The target is a response regulator receiver domain-containing protein from Algoriphagus.

Target sequence: MNEKLTIFYADDDLDDLEFFKLIIKQIGGNYEVVTHADGLELLEAINNPPPTPYLVFLDINMPKMNGLEVLKKLRESDKFKNLPVIMLSTTKDGPFVKQSLALGANYYVPKSSRFDELKQSIQHSLQMNWETFIPDHSNFTYSSN

Starting binder: MDLKEIIEFLKKKYKDDKDLQNALDGFLKGRMSKKRQLLYIYAYYQTIDPEELDEEDKKFYEEVKEALEEN

A model of the two together, with the target as the first chain:
Amino acid sequence: MNEKLTIFYADDDLDDLEFFKLIIKQIGGNYEVVTHADGLELLEAINNPPPTPYLVFLDINMPKMNGLEVLKKLRESDKFKNLPVIMLSTTKDGPFVKQSLALGANYYVPKSSRFDELKQSIQHSLQMNWETFIPDHSNFTYSSN
Amino acid sequence: MDLKEIIEFLKKKYKDDKDLQNALDGFLKGRMSKKRQLLYIYAYYQTIDPEELDEEDKKFYEEVKEALEEN
């Protein structure tokens, strides 16, 4: 029996957690989703497998430990230096985007309030080859056009 | 359309879907706006094989779709 690929998602908006799980269900494939309401809980879970993380989505604005702090912690670990990390945030401010890139996130996805656009952005993120993608200021942020 | 009626129907018919039940419990606690509740239900029905939808499912799915189109 093939093991599922585990997607971790941290966001303090419980509704966004439920929509994310539904979107992954609609996309299909061999995925499972582990959600956490804060970044500290996500870090504890990632450091105590199983399950082993395949991909991480992070909201920025969370209590206790925000998404940028989580990203920094993940990149300080030799175990997770190549783990794909995607910022999924309502913030479109250039400083947060620039800081996410500098801290070593693979991608920045602005949360859309439109379900179809949100699903498209998540689906695109699942289709990317993060081993070959080199983020820079021109390609780092998702745009639906 | 009676959104409470739809929620109670989903809770009963799809009681074994833990993610759905968790989301519906959040609806009853007032966590999601009415528009987001309708959107969740619409998207949920899209995950179900159309052959598994009974007549009450089809009625509710269409009511939710129409409500979203009016907003």

All structures and outcomes here are computed rather than measured, with each effect inferred by comparing predicted interfaces.

The first mutant has glutamine in place of the binder's Asn22, a helix 2 residue that hydrogen bonds to the target's Glu18. When this is modeled, the complex is essentially unaffected. Glutamine makes the same bond, so either amide length seems to serve. The parent sequence keeps Asn22.

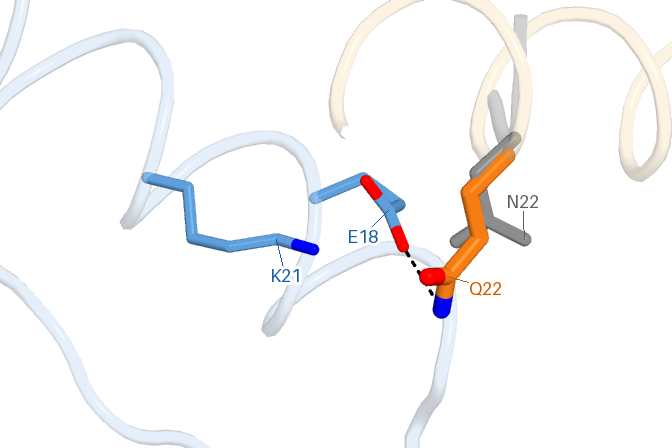
Glutamine in place of Asn22 near the target's Glu18 and Lys21, with the old side chain gray, the new one orange and target residues blue. Throughout, dashed lines are the polar contacts of just the one model drawn; a bond that most other predictions lack is treated as absent in the text.

Also on helix 2, try glycine in place of Asp19, which packs against the target's Lys21 and forms a salt bridge with it. This lowers predicted affinity sharply. Glycine only grazes the target's Glu18, while Asn22 loses its hydrogen bond and the binder's Arg31 leaves the target's Leu14. Losing the charge pair probably hurts, and glycine may also loosen the helix.

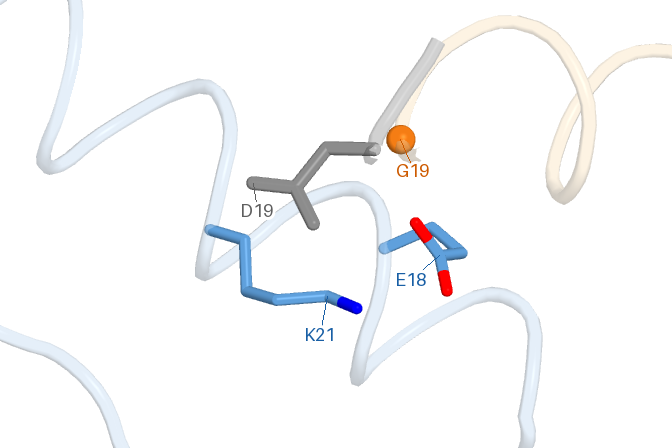
Glycine in place of Asp19, with the target's Glu18 and Lys21.

Leucine in place of Asp19 puts a hydrophobic side chain at that salt-bridging position. This mutant is predicted to bind more weakly than the parent sequence. Leucine rests against the target's Lys21 and Leu22, but nonpolar contact apparently cannot make up for the salt bridge. Asp19 stays.

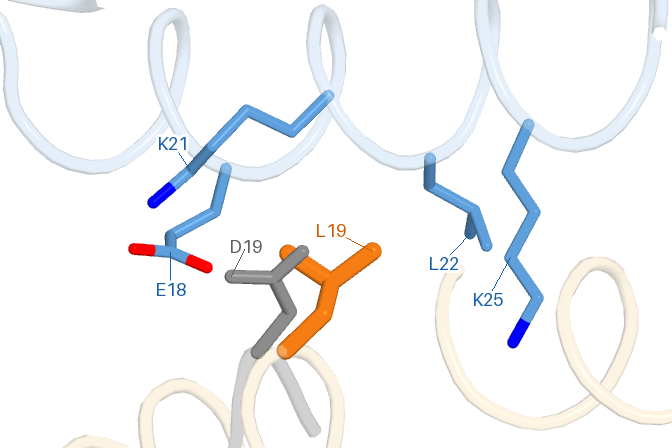
Leucine in place of Asp19, with the target's Glu18, Lys21, Leu22 and Lys25.

On helix 3, isoleucine in place of Arg36 comes together with valine in place of Tyr44. The arginine pairs with the target's Asp16 and lies against its Phe19, and the tyrosine covers its Leu22. The modeled complex is severely destabilized, with no reliable binding arrangement. Lost charge, lost bulk or two beta-branched residues in a helix could each be responsible.

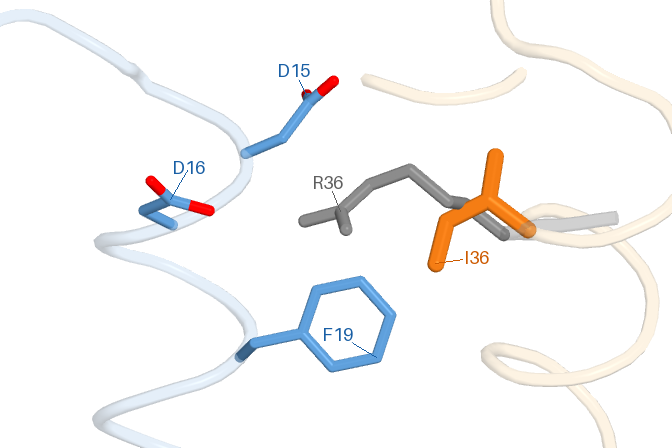
Isoleucine in place of Arg36, laid onto the earlier design's pose, with the target's Asp15, Asp16 and Phe19.

Next is tyrosine in place of Ala43, a helix 3 residue that touches the target's Leu22 and Phe115 and has a backbone hydrogen bond with its Gln26. The substitution raises predicted affinity. Tyrosine keeps the bond and the Phe115 contact, though not Leu22, and Arg36 gains a salt bridge to the target's Asp15. An aromatic ring plausibly covers Phe115 better than a methyl group does. Tyr43 joins the parent sequence.

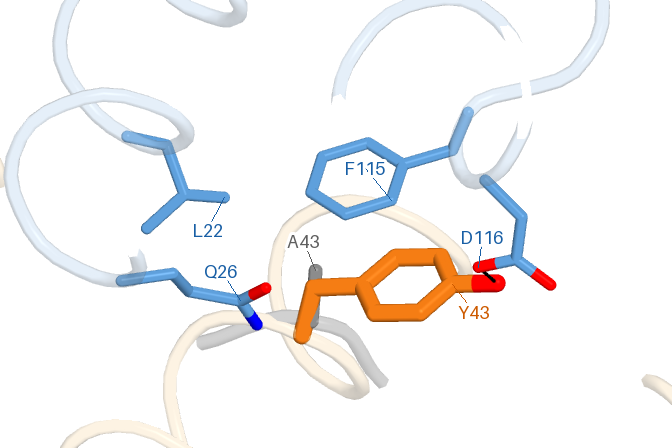
Tyrosine in place of Ala43, with the target's Leu22, Gln26, Phe115 and Asp116.

Arginine in place of Asn22 changes the residue that hydrogen bonds to the target's Glu18. Its expected binding is weaker than the parent sequence's. Arginine leans on Glu18 without forming a salt bridge and brings its positive charge near the target's Lys21. That repulsion would explain why a neutral amide fares better.

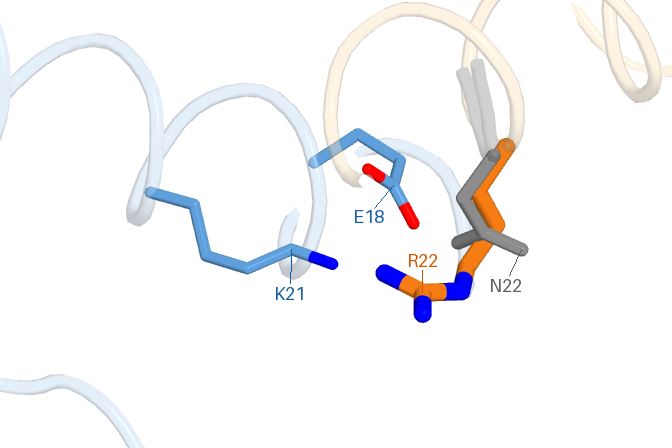
Arginine in place of Asn22, with the target's Glu18 and Lys21.

Now take tryptophan in place of Tyr44, the ring lying on the target's Leu22. In the model, the complex is about as stable as before. Tryptophan covers the same leucine and finds no new partner, which suggests either aromatic will do. The parent sequence is unchanged.

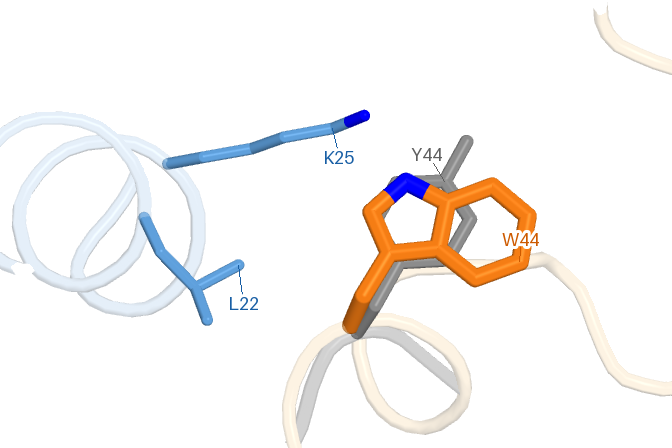
Tryptophan in place of Tyr44, with the target's Leu22 and Lys25.

Glutamate in place of Asp19 lengthens the acid that pairs with the target's Lys21 by one methylene. Predicted affinity drops steeply. Glutamate only brushes the target's Glu18 and Lys21, and the salt bridge is gone. Glycine, leucine and glutamate all lack that bridge, so the position seems to need both aspartate's charge and its reach.

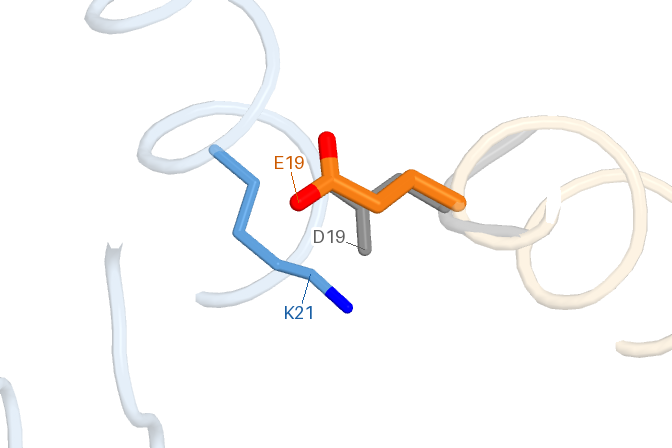
Glutamate in place of Asp19, with the target's Lys21.

Glutamate in place of Arg36 reverses the charge of a residue that now bridges to the target's Asp15 and Asp16 and lies on its Phe19. This mutant is expected to bind far more weakly than the parent sequence, and the prediction settles on no dependable pose. An acid facing those aspartates likely turns attraction into repulsion.

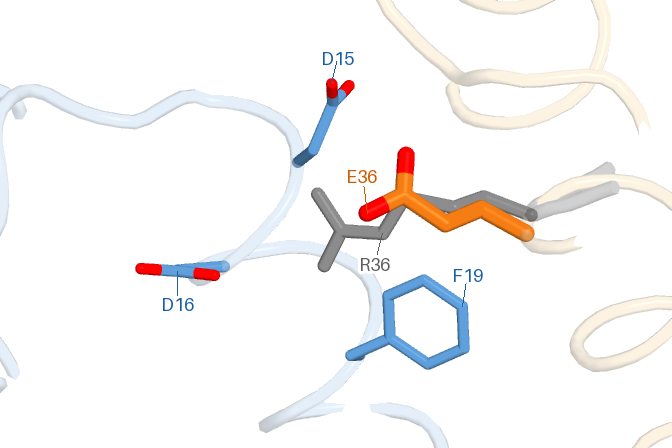
Glutamate in place of Arg36, with the target's Asp15, Asp16 and Phe19.

Another mutant has glycine in place of Leu39, a helix 3 residue that only just reaches the target's Phe19 in the parent sequence. When it is modeled, the complex is greatly destabilized. Glycine makes no consistent contact with the target. So small a loss of contact hardly explains the result, but leucine may support the helix that presents Arg36 and Tyr43.

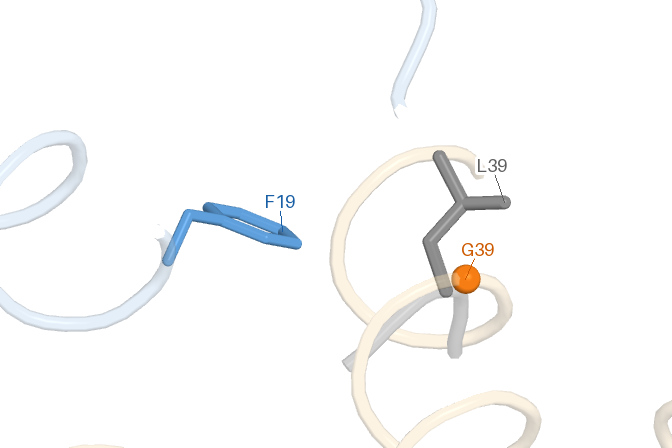
Glycine in place of Leu39, with the target's Phe19.

Back on helix 2, consider isoleucine in place of Ala23, which sits against the target's Glu18. It cuts predicted affinity heavily. Isoleucine still touches Glu18, but Asp19 stops packing on the target's Lys21 and Asn22 loses its hydrogen bond. Arg31 trades its packing on the target's Leu14 for a hydrogen bond to that residue's backbone. The extra bulk probably pushes the neighboring residues out of position.

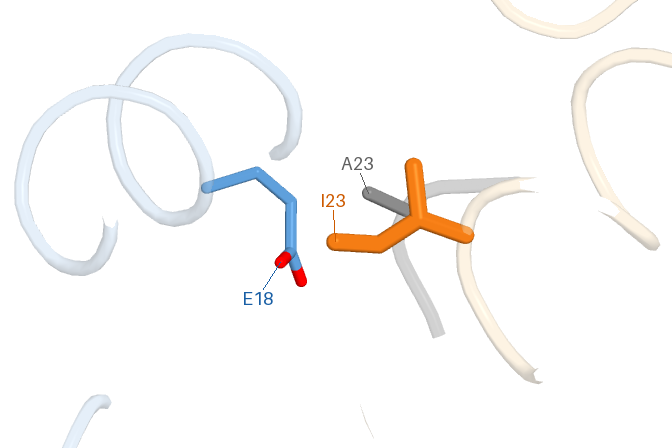
Isoleucine in place of Ala23, with the target's Glu18.

Glutamine in place of Ala23 is then paired with methionine in place of Tyr43, altering the residues that meet the target's Glu18 and its Gln26 and Phe115, respectively. Binding is expected to be much weaker than the parent sequence's, and no trustworthy pose emerges. Crowding at position 23 would fit the isoleucine result, but losing the ring could matter too.

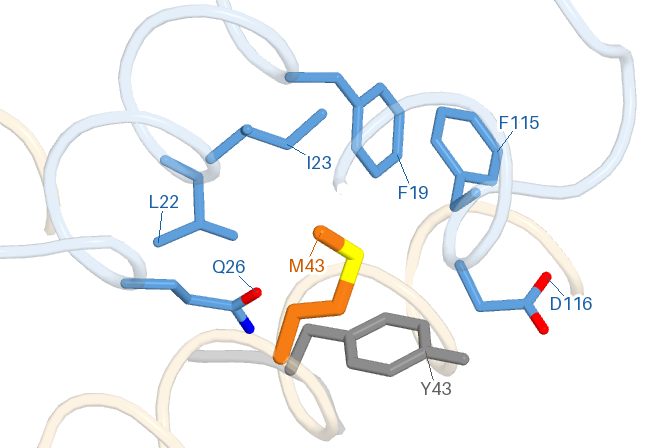
Methionine in place of Tyr43, with the target's Phe19, Leu22, Ile23, Gln26, Phe115 and Asp116.

The next mutant combines methionine in place of Gln37, a helix 3 residue with no stable target contact, and tryptophan in place of Tyr44, over the target's Leu22. The modeled complex is stabilized. Methionine makes no stable contact either, and tryptophan stays on Leu22. Asn22 loses its hydrogen bond and Asp19 sits near the like charge of the target's Glu18, so the contacts do not explain the gain. Since tryptophan alone changed little, Met37 seems to contribute, by itself or with Trp44, perhaps through the binder's own packing. Both enter the parent sequence.

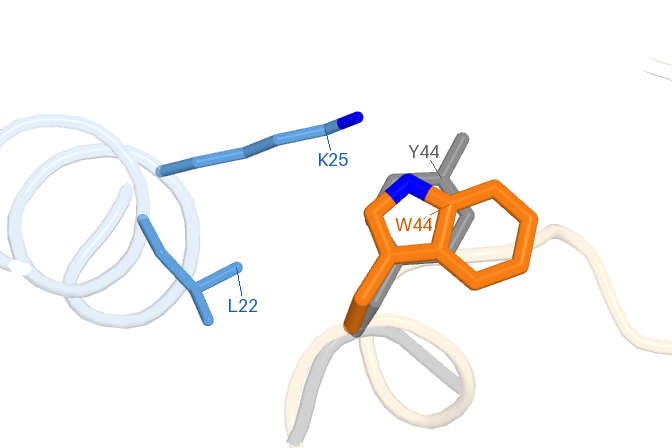
Tryptophan in place of Tyr44, with the target's Leu22 and Lys25.

Now glutamine in place of Arg36 accompanies alanine in place of Tyr43. In the current parent sequence, the arginine meets the target's Asp16 and Phe19, while the tyrosine packs on the target's Gln26 and Phe115 and hydrogen bonds to its Asp116. Together the substitutions lower predicted affinity a great deal. Glutamine keeps Phe19 but loses the salt bridge. Alanine touches Leu22 and Phe115 and retains the backbone bond with Gln26, but loses Asp116. Both losses plausibly count, though their shares are unknown.

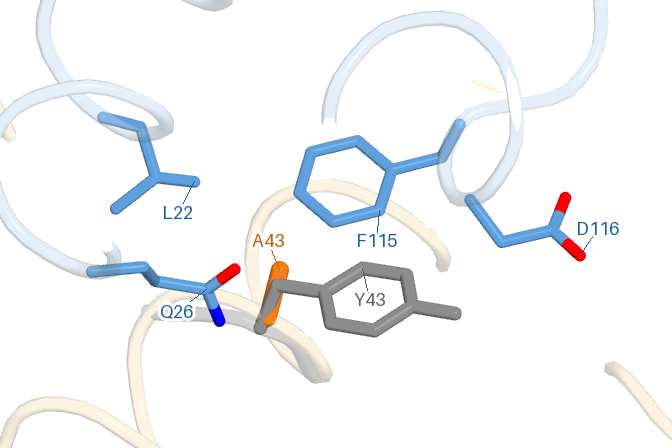
Alanine in place of Tyr43, with the target's Leu22, Gln26, Phe115 and Asp116.

Leucine in place of Arg31 comes with tryptophan in place of Tyr43, the ring at the target's Gln26, Phe115 and Asp116. Arg31 is a loop residue that lies along the target's Leu14 and Asp15 and forms a salt bridge with the latter. This mutant is predicted to bind far more weakly than the parent sequence. Leucine retains only Leu14. Tryptophan keeps Phe115 and the backbone bond but loses Asp116, and the binder's Gln46 stops hydrogen bonding to Gln26. Lost polar contacts are a likely cause, though neither substitution can be singled out.

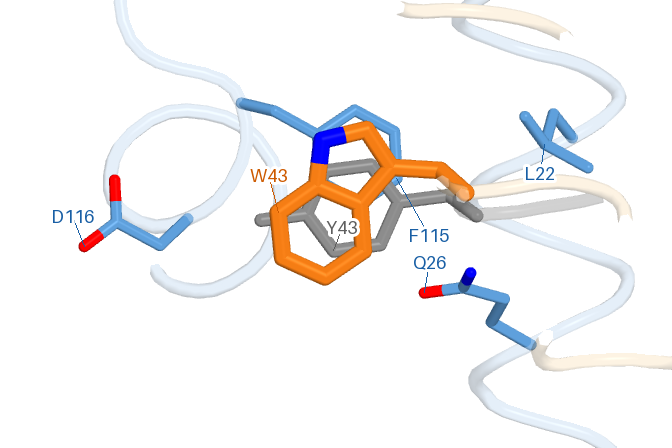
Tryptophan in place of Tyr43, with the target's Leu22, Gln26, Phe115 and Asp116.

Then comes proline in place of Tyr40, which spans the target's Glu18, Phe19 and Leu22 from helix 3. In the model, the complex is badly destabilized and has no convincing pose. Proline removes a central ring and cannot donate a backbone hydrogen bond, so it probably distorts the helix as well.

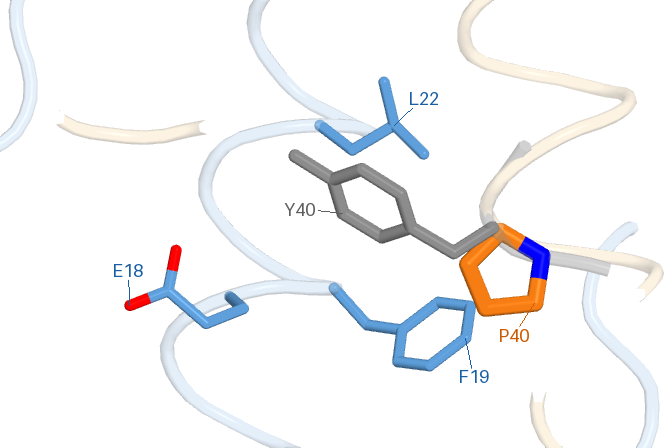
Proline in place of Tyr40, laid onto the earlier design's pose, with the target's Glu18, Phe19 and Leu22.

The best design overall carries Met37, Tyr43 and Trp44. It is predicted to bind far better than the starting binder, and its interface is modeled with confidence.

Final binder: MDLKEIIEFLKKKYKDDKDLQNALDGFLKGRMSKKRMLLYIYYWYQTIDPEELDEEDKKFYEEVKEALEEN

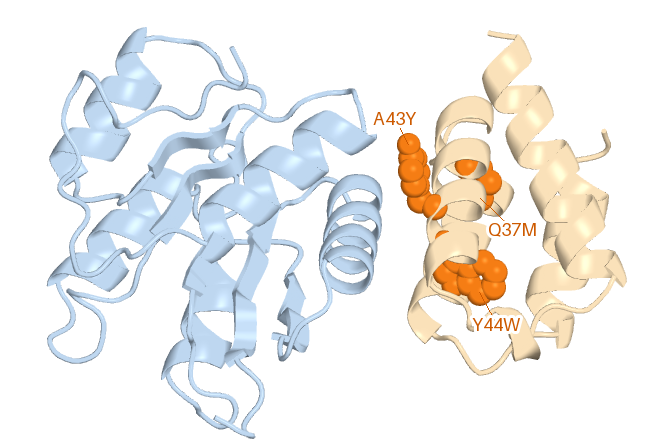
The whole final complex, with the target pale blue, the binder pale orange and the side chains that differ from the start as orange spheres.

For this target, the predictions favor a helix that covers the hydrophobic patch of Phe19, Leu22 and Phe115. On the binder, that means leucine at 39, tyrosine at 40, a large aromatic at 44 and tyrosine at 43, where the hydroxyl can also reach the target's Asp116. Methionine at 37 is favored alongside Trp44, apparently indirectly.

Around that patch, they favor complementary charges: arginines at binder positions 31 and 36 for the target's Asp15 and Asp16, and aspartate specifically at 19 for its Lys21. The binder's Asp17, Met32, Gln46 and Thr47 also contact the target, but their importance is untested. Keep position 23 small and position 22 a neutral amide. Avoid an acid at 36, a positive charge near the target's Lys21, and glycine or proline in the contacting helices.